The starting design was a 94-residue minibinder that laid its first two helices against putidaredoxin, a bacterial iron-sulfur protein.

Target sequence: MSSIQINVTDRDGVRTEGVEWKDFESLMECLTRNKFPILATCGGNASCSTCHSYLDQKTFVKTGGTNEEEEDLLEMLDDTRHDNSRLTCQVEWSEDLDGAEIEIAPEW

Starting binder: SKAKRVARILERHAKAIDGMDSPPFYEYMKRFKEIILNKLRNAGVSEEVIELVRKNYDLLLKMIKSKINGDEKKVEKYRKEFIIILEKLKKVLQ

Here is the predicted structure of the unmutated complex.
């Protein structure tokens, strides 16, 4: 089992450094386990937008960007959608993502 | 088209119901319904399509509430009605 560390900024602008992200969980599962305000009621199937976050640009590129199911939801919520938006349930662990900056998106 | 995207979202929401029996998900869906309907109206989508989308979301909300109440008979009833309306929507969008 491997882990990396990431940095998370919540909706109040509070940044938490060194959040441990374990290799068996998605980014959404990491955020939920660390008690960030991610509702995650859809079980991570890109069926809701409650896990919407912004990834720093280098991290966004490393993850390969958005998929089609994710785009369906993000396009309907374009008031908060940025070029670096992801649904964090769709972001898989990779050691290349060590040091990522994650910003939890506003609720709508 | 935005309407075809909404039909795909509706189908995914209906599948997600089996794992969702919480008041927060019900409130999320209520807000999402209004956002979707506003976006379709602003895009100039026909009233026929908007009404079918509204009916589908109203049925989703009934399914979620029935799931919260543990009434699986009503969940199945509303799911069958949802499928009928969703298929009508898909045909109108062809």
């Amino acid at each position: 089992m491997s882990s990396i560390q990431i940095n998370v900024t919540d909706r109040d602008g509070v940044r938490t450094e060194g959040v441990e992200w374990k290799d068996f969980e998605s980014l959404m599962e990491c955020l939920t386990r660390n008690k960030f305000p991610i509702l995650a009621t859809c079980g991570g199937n890109a069926s809701c937008s409650t896990c919407h976050s912004y990834l720093d640009q280098k991290t966004f590129v490393k993850t390969g960007g958005t998929n089609e199911e994710e785009e369906d939801l993000l396009e309907m919520l374009d008031d908060t959608r940025h070029d670096n938006s992801r649904l964090t349930c769709q972001v898989e662990w990779s050691e290349d993502l060590d040091g990522a900056e994650i910003e939890i998106a506003p609720e709508w | 088209s935005k309407a075809k995207r909404v039909a795909r979202i509706l189908e995914r929401h209906a599948k997600a119901i089996d794992g969702m029996d919480s008041p927060p998900f019900y409130e999320y869906m209520k807000r999402f319904k209004e956002i979707i309907l506003n976006k379709l109206r602003n895009a100039g989508v026909s009233e026929e399509v908007i009404e079918l989308v509204r009916k589908n979301y109203d049925l989703l909300l009934k399914m979620i509430k029935s799931k919260i109440n543990g009434d699986e008979k009503k969940v199945e009833k509303y799911r069958k009605e949802f499928i009928i309306i969703l298929e009508k929507l898909k045909k109108v969008l062809q």

All structures and binding effects here were computed, not measured.

Helix 1 presented Arg5, Arg8 and Arg12 to the target's Asp72, each forming a salt bridge. On helix 2, Phe32, Ile35 and Ile36 covered the target's Leu73, Met76 and Trp108, while Phe25 and Tyr28 met the target loop spanning Leu39 to Thr50. Each candidate added two swaps to the reference, the best design so far, so neither swap could take sole credit or blame.

## Candidate 1

For this binder, p.Arg5Val/p.Ile36Phe was predicted to hinder binding severely. Valine gave up the salt bridge to target Asp72 and no longer reached Glu75 or Met76, while the binder's Phe36 merely kept isoleucine's contact with target Met76. The extra bulk apparently could not replace a charge pair.

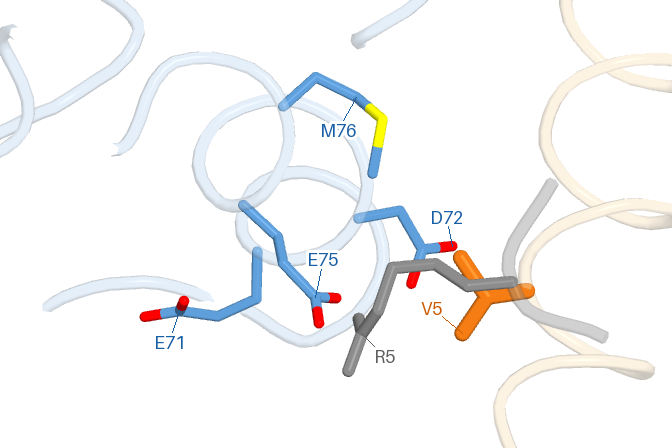
The p.Arg5Val swap, old side chain gray and new orange, with target Asp72, Glu75 and Met76 in blue. Here and below, any dashes link polar atoms that lie close in one sampled model; some don't hold up in repeat predictions, and the text doesn't count them.

## Candidate 2

In a word, the prediction for p.His13Gln/p.Tyr28His was better. Binder Gln13 preserved the hydrogen bond to the backbone of target Ser47. The smaller ring at 28 exchanged target Cys48 and Ser49 for Leu39, keeping Thr50 and Trp108, and perhaps fitted the loop more comfortably. This became the reference.

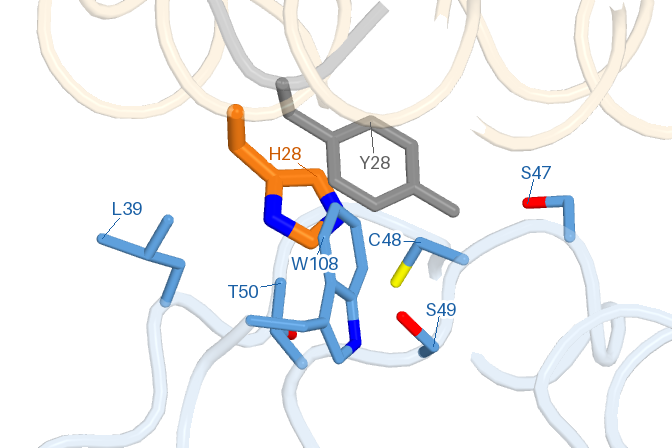
The p.Tyr28His swap among target Leu39, Cys48, Ser49, Thr50 and Trp108.

## Candidate 3

With p.Arg8Tyr/p.Phe25Tyr, binding was expected to be badly compromised. Binder Tyr8 only grazed target Asp72, where arginine had made a salt bridge. Binder Tyr25 held target Thr41 but lost Cys48 and Thr50, possibly because its hydroxyl was awkward to accommodate.

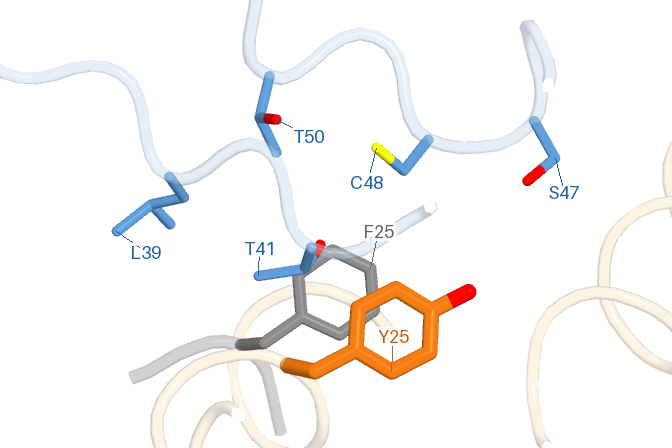
The p.Phe25Tyr swap near target Thr41, Cys48 and Thr50.

## Candidate 4

The model said p.Arg5Tyr/p.Arg12Tyr greatly weakened the interface. Both rings lay against the target's acidic helix, and binder Tyr12 hydrogen-bonded to target Asp72, but both salt bridges were gone. Neutral contact seemed a poor substitute for positive charge.

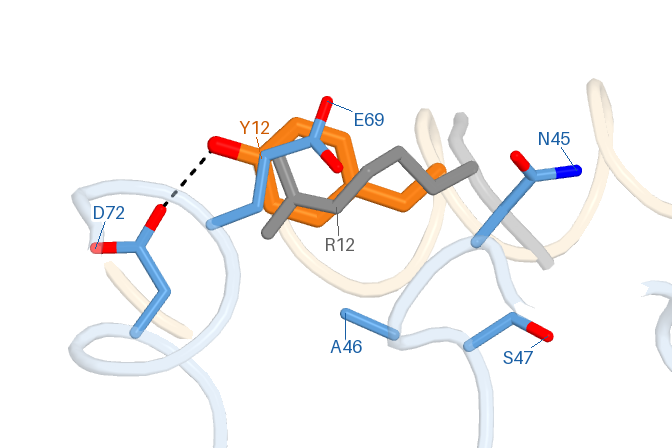
The p.Arg12Tyr swap beside target Glu69 and Asp72.

## Candidate 5

With p.Lys15Arg/p.Arg31Gln in place, predicted binding was about the same. Neither side chain at binder position 15 engaged the target consistently, and glutamine at 31, like arginine, rested on target Trp108 and hydrogen-bonded to it. The swaps were not kept.

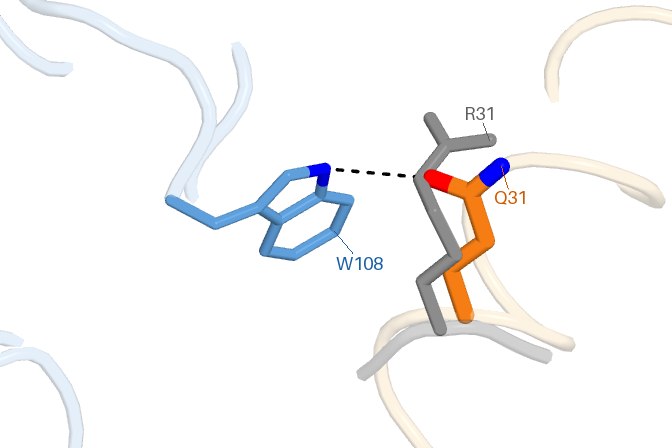
The p.Arg31Gln swap beside target Trp108.

## Candidate 6

Following p.Ala16Thr/p.Arg31Thr, the binder was expected to hold about as tightly as the reference, which stayed. Its Thr16 met target Asn45 and hydrogen-bonded to Ser47, while its Thr31 still touched target Trp108 but lost the bond to that residue's backbone. Gains and losses may have cancelled.

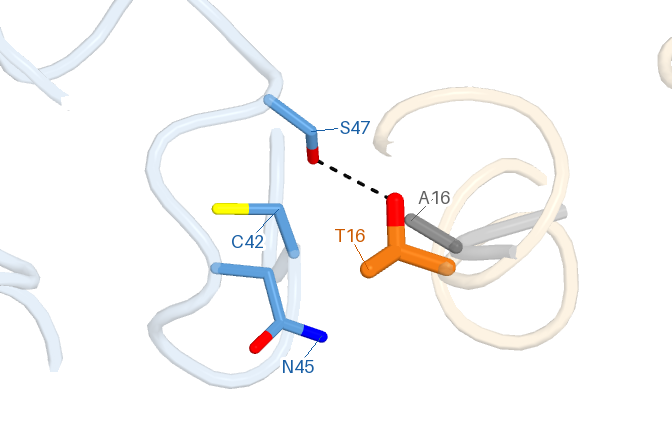
The p.Ala16Thr swap near target Cys42, Asn45 and Ser47.

## Candidate 7

The pair p.Arg8Ser/p.Arg12Glu hindered modelled binding severely. Both salt bridges to target Asp72 disappeared, although serine managed a hydrogen bond. The binder's Glu12 also brought a negative charge close to target Glu69, probably adding repulsion.

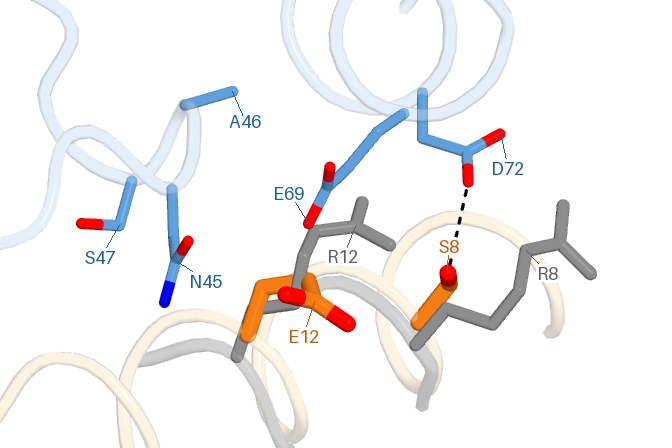
The p.Arg8Ser/p.Arg12Glu swaps with target Glu69 and Asp72.

## Candidate 8

My one-word summary of the prediction for p.Ser22Glu/p.Ile35Phe was better. Position 22, in a binder loop, made no lasting target contact either way. At 35, isoleucine had touched only target Trp108, whereas phenylalanine also reached Met76 and Leu77, plausibly filling that hydrophobic patch more completely. Binder Arg31 also gained a salt bridge to target Glu107. Both swaps were carried forward.

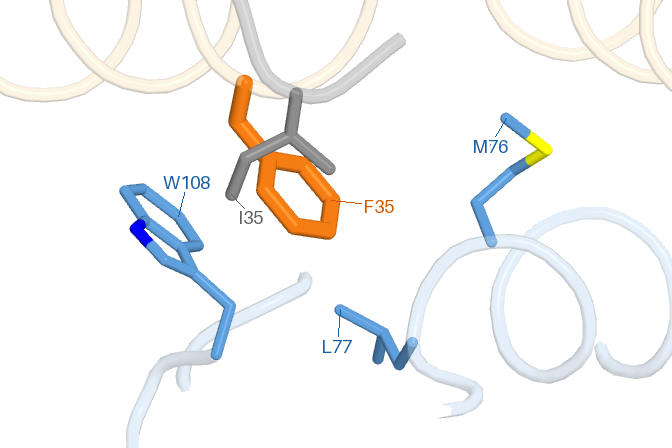
The p.Ile35Phe swap with target Met76, Leu77 and Trp108.

## Candidate 9

Once p.Ala3Pro/p.Phe25His was made, binding was predicted to improve. Binder Pro3, like alanine, had no stable target partner. Histidine at 25 kept a ring against target Leu39 and Thr41 and added a hydrogen bond to Thr41, which binder His28 now touched too. A polar ring may suit this hydroxyl-bearing site. This became the reference.

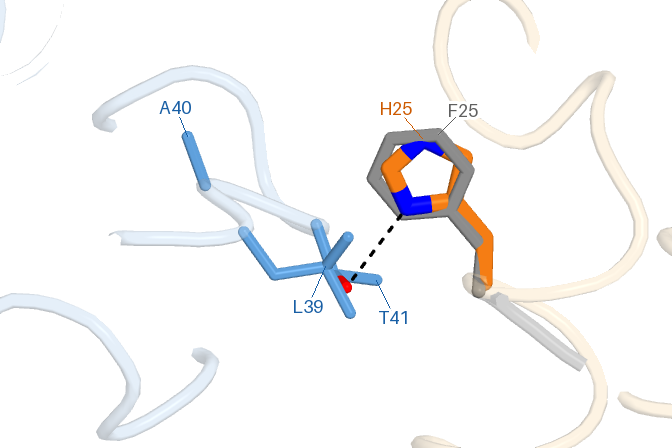
The p.Phe25His swap beside target Leu39, Ala40 and Thr41.

## Candidate 10

In the model, p.Lys2Ile/p.Ala16Leu weakened the interface. Binder Ile2 stayed on target Met76, and leucine at 16 reached target Asn45 as well as Cys42. However, binder His25 lost its hydrogen bond to target Thr41, suggesting that added bulk had shifted the fit.

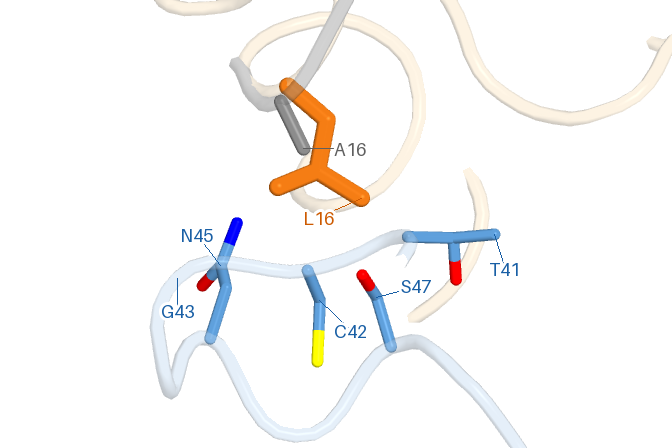
The p.Ala16Leu swap near target Thr41, Cys42 and Asn45.

## Candidate 11

Carrying p.Arg5Val/p.Phe32Met, the binder was computed to bind worse. Valine again forfeited the salt bridge to target Asp72. Methionine at 32 kept target Trp108 but let go of Leu73, so a broad ring may span that gap better than a flexible chain.

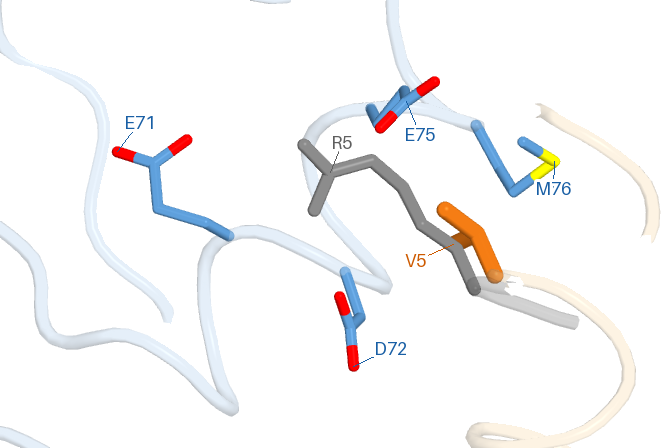
The p.Arg5Val swap with target Asp72, Glu75 and Met76.

## Candidate 12

After p.Arg12Asn/p.Phe32Gln, predicted binding was far less tight. Binder Asn12 hydrogen-bonded to target Glu69 but could not replace the salt bridge to Asp72. Binder Gln32 left target Trp108 and only brushed Leu73, as one might expect of an amide facing a greasy surface.

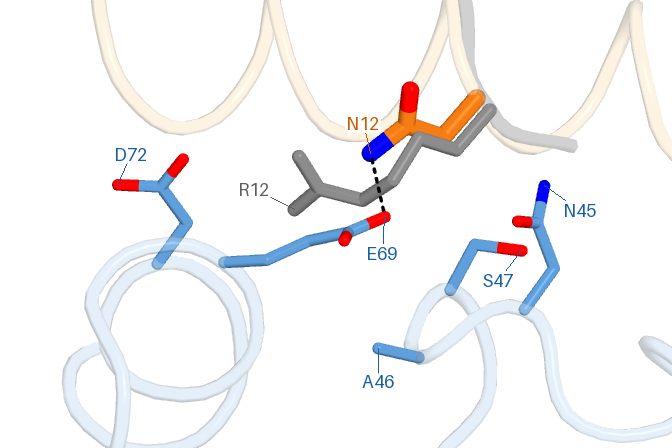
The p.Arg12Asn swap near target Asn45, Glu69 and Asp72.

## Candidate 13

For this binder, p.Arg8Met/p.Phe32Arg greatly hindered computed binding. Methionine removed a salt bridge to target Asp72. Binder Arg32 touched target Cys48 and Trp108 and hydrogen-bonded to Ser49, but abandoned Leu73, and placing a charge in these hydrophobic surroundings was probably costly.

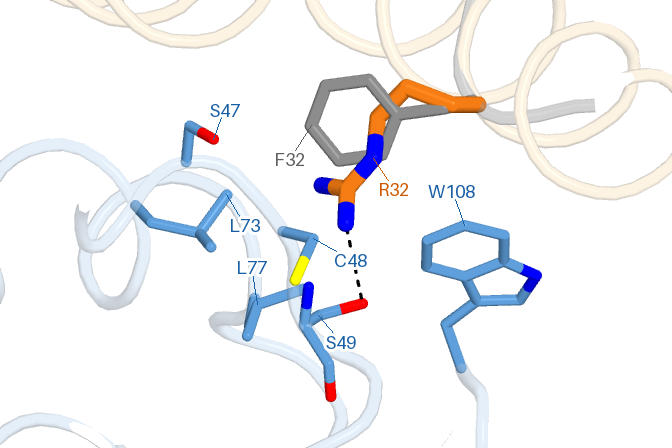
The p.Phe32Arg swap among target Cys48, Ser49, Leu73 and Trp108.

## Candidate 14

The predicted verdict on p.Arg12Ile/p.Phe35Tyr was, in a word, worse. Binder Tyr35 retained phenylalanine's contacts and added a hydrogen bond to the backbone of target Met76. That apparently did not offset the change at 12, where isoleucine lay on target Asn45 and Ser47 without arginine's links to Glu69 and Asp72.

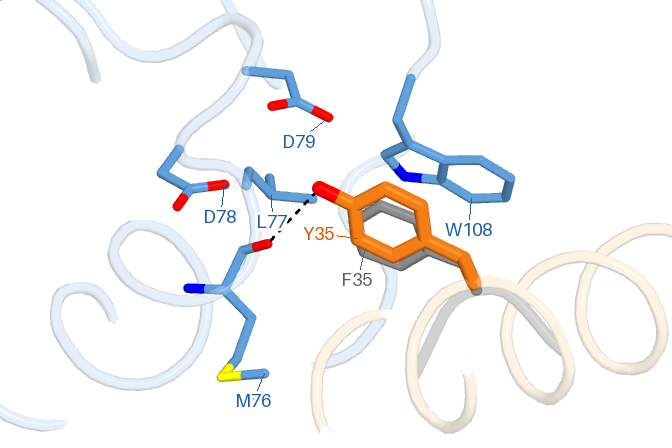
The p.Phe35Tyr swap with target Met76, Leu77 and Trp108.

## Candidate 15

Making p.Arg8Leu/p.His25Asn was expected to compromise binding. Leucine touched target Asp72 without pairing with its charge. Asparagine at 25 scarcely reached target Leu39 and Thr41 and lost histidine's hydrogen bond, so polarity alone seemed insufficient.

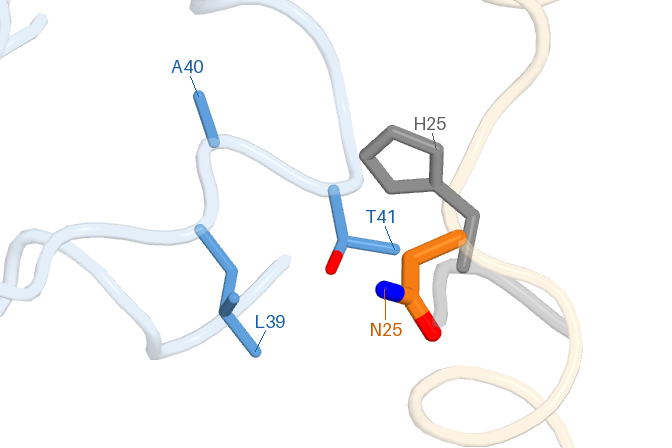
The p.His25Asn swap beside target Leu39, Ala40 and Thr41.

## Candidate 16

According to the model, p.Lys2Tyr/p.His25Ser weakened the interface. Binder Tyr2 stayed on target Met76 and gained a hydrogen bond to Asp78, but the short serine at 25 lost target Leu39 and only skimmed Thr41. The loss at the loop probably outweighed the gain.

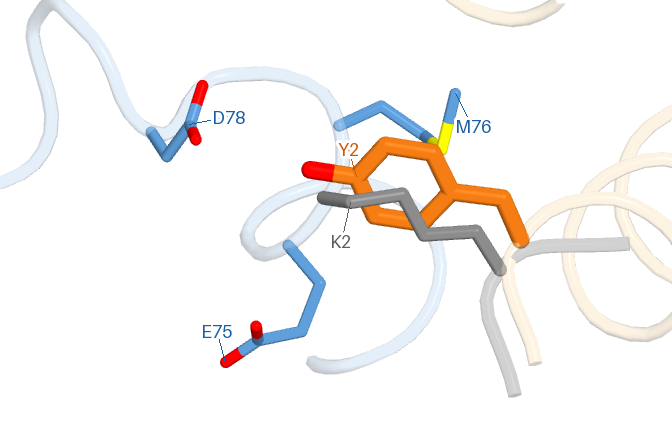
The p.Lys2Tyr swap near target Glu75, Met76 and Asp78.

## Candidate 17

With p.Lys2Trp/p.Ile36Leu in place, the binder was predicted to bind worse. Both positions still touched target Met76, so their own contacts did not explain the result. Elsewhere, binder Val6 came off that methionine and the binder's His25 and His28 loosened their hold on target Thr41.

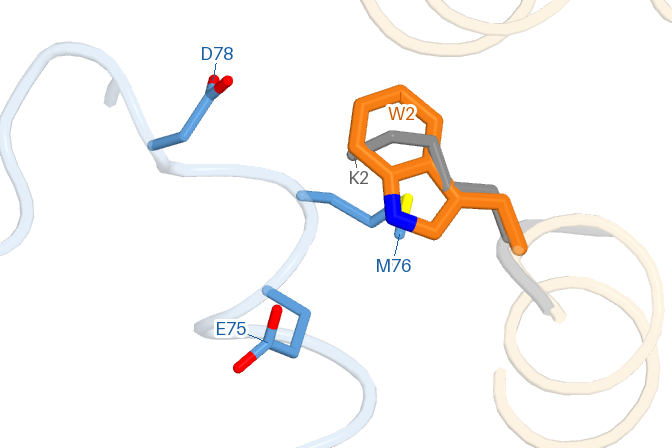
The p.Lys2Trp swap near target Glu75, Met76 and Asp78.

## Candidate 18

Following p.Ile9His/p.His28Ile, the binder was expected to hold less tightly. Its His9 kept target Leu73 but lost Asp72, while its Ile28 gave up target Thr41 and Glu107. Histidine may have been too polar for the first site, and isoleucine poorly shaped for the second.

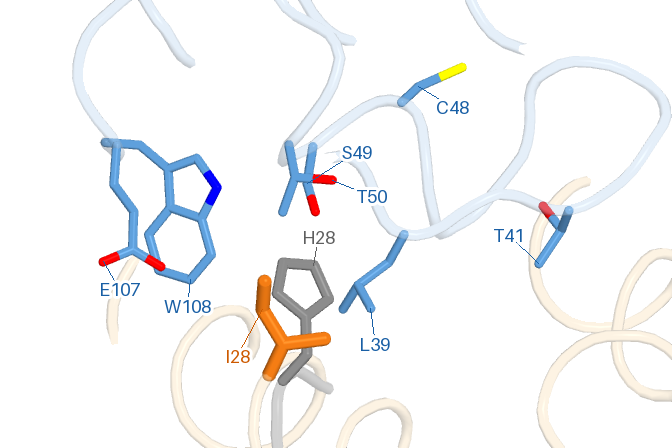
The p.His28Ile swap among target Leu39, Thr41, Thr50, Glu107 and Trp108.

## The final design

Candidate 9 was the best overall, carrying p.Ala3Pro/p.His13Gln/p.Ser22Glu/p.Phe25His/p.Tyr28His/p.Ile35Phe. It was predicted to bind far better than the starting design, with a confidently modelled interface.

Final binder: SKPKRVARILERQAKAIDGMDEPPHYEHMKRFKEFILNKLRNAGVSEEVIELVRKNYDLLLKMIKSKINGDEKKVEKYRKEFIIILEKLKKVLQ

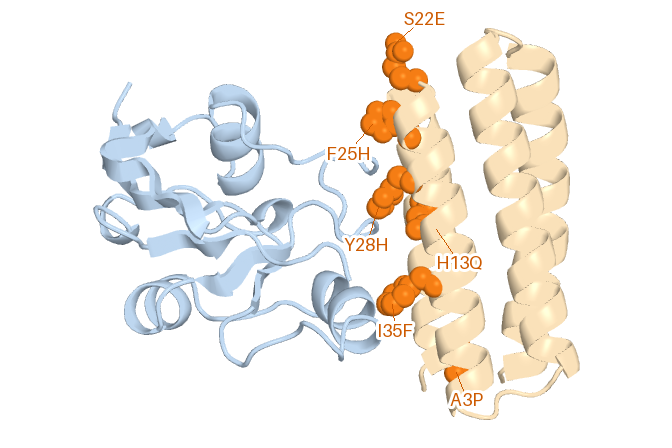
The whole final complex, target pale blue and binder pale orange, with side chains that differ from the start as orange spheres.

## What the target wanted

The predictions favored arginine at binder positions 5, 8 and 12, gathered around target Asp72. Every candidate that replaced one fared worse, though always alongside another swap. Over the target's Leu73, Met76, Leu77 and Trp108, they favored hydrophobic binder residues: phenylalanine at 32 and 35, supported by isoleucine at 9 and 36. Against the target loop they favored compact polar rings, the binder's His25 and His28, with its Gln13 bonding to target Ser47. Binder positions 15 and 31 appeared tolerant.

The changes to avoid, on these paired predictions, were neutral or acidic replacements for the three arginines, flexible or polar side chains at 32, tyrosine or small polar residues at 25, and bulky hydrophobic residues at 2. An extra hydrogen bond did not appear to repay a lost salt bridge or hydrophobic contact.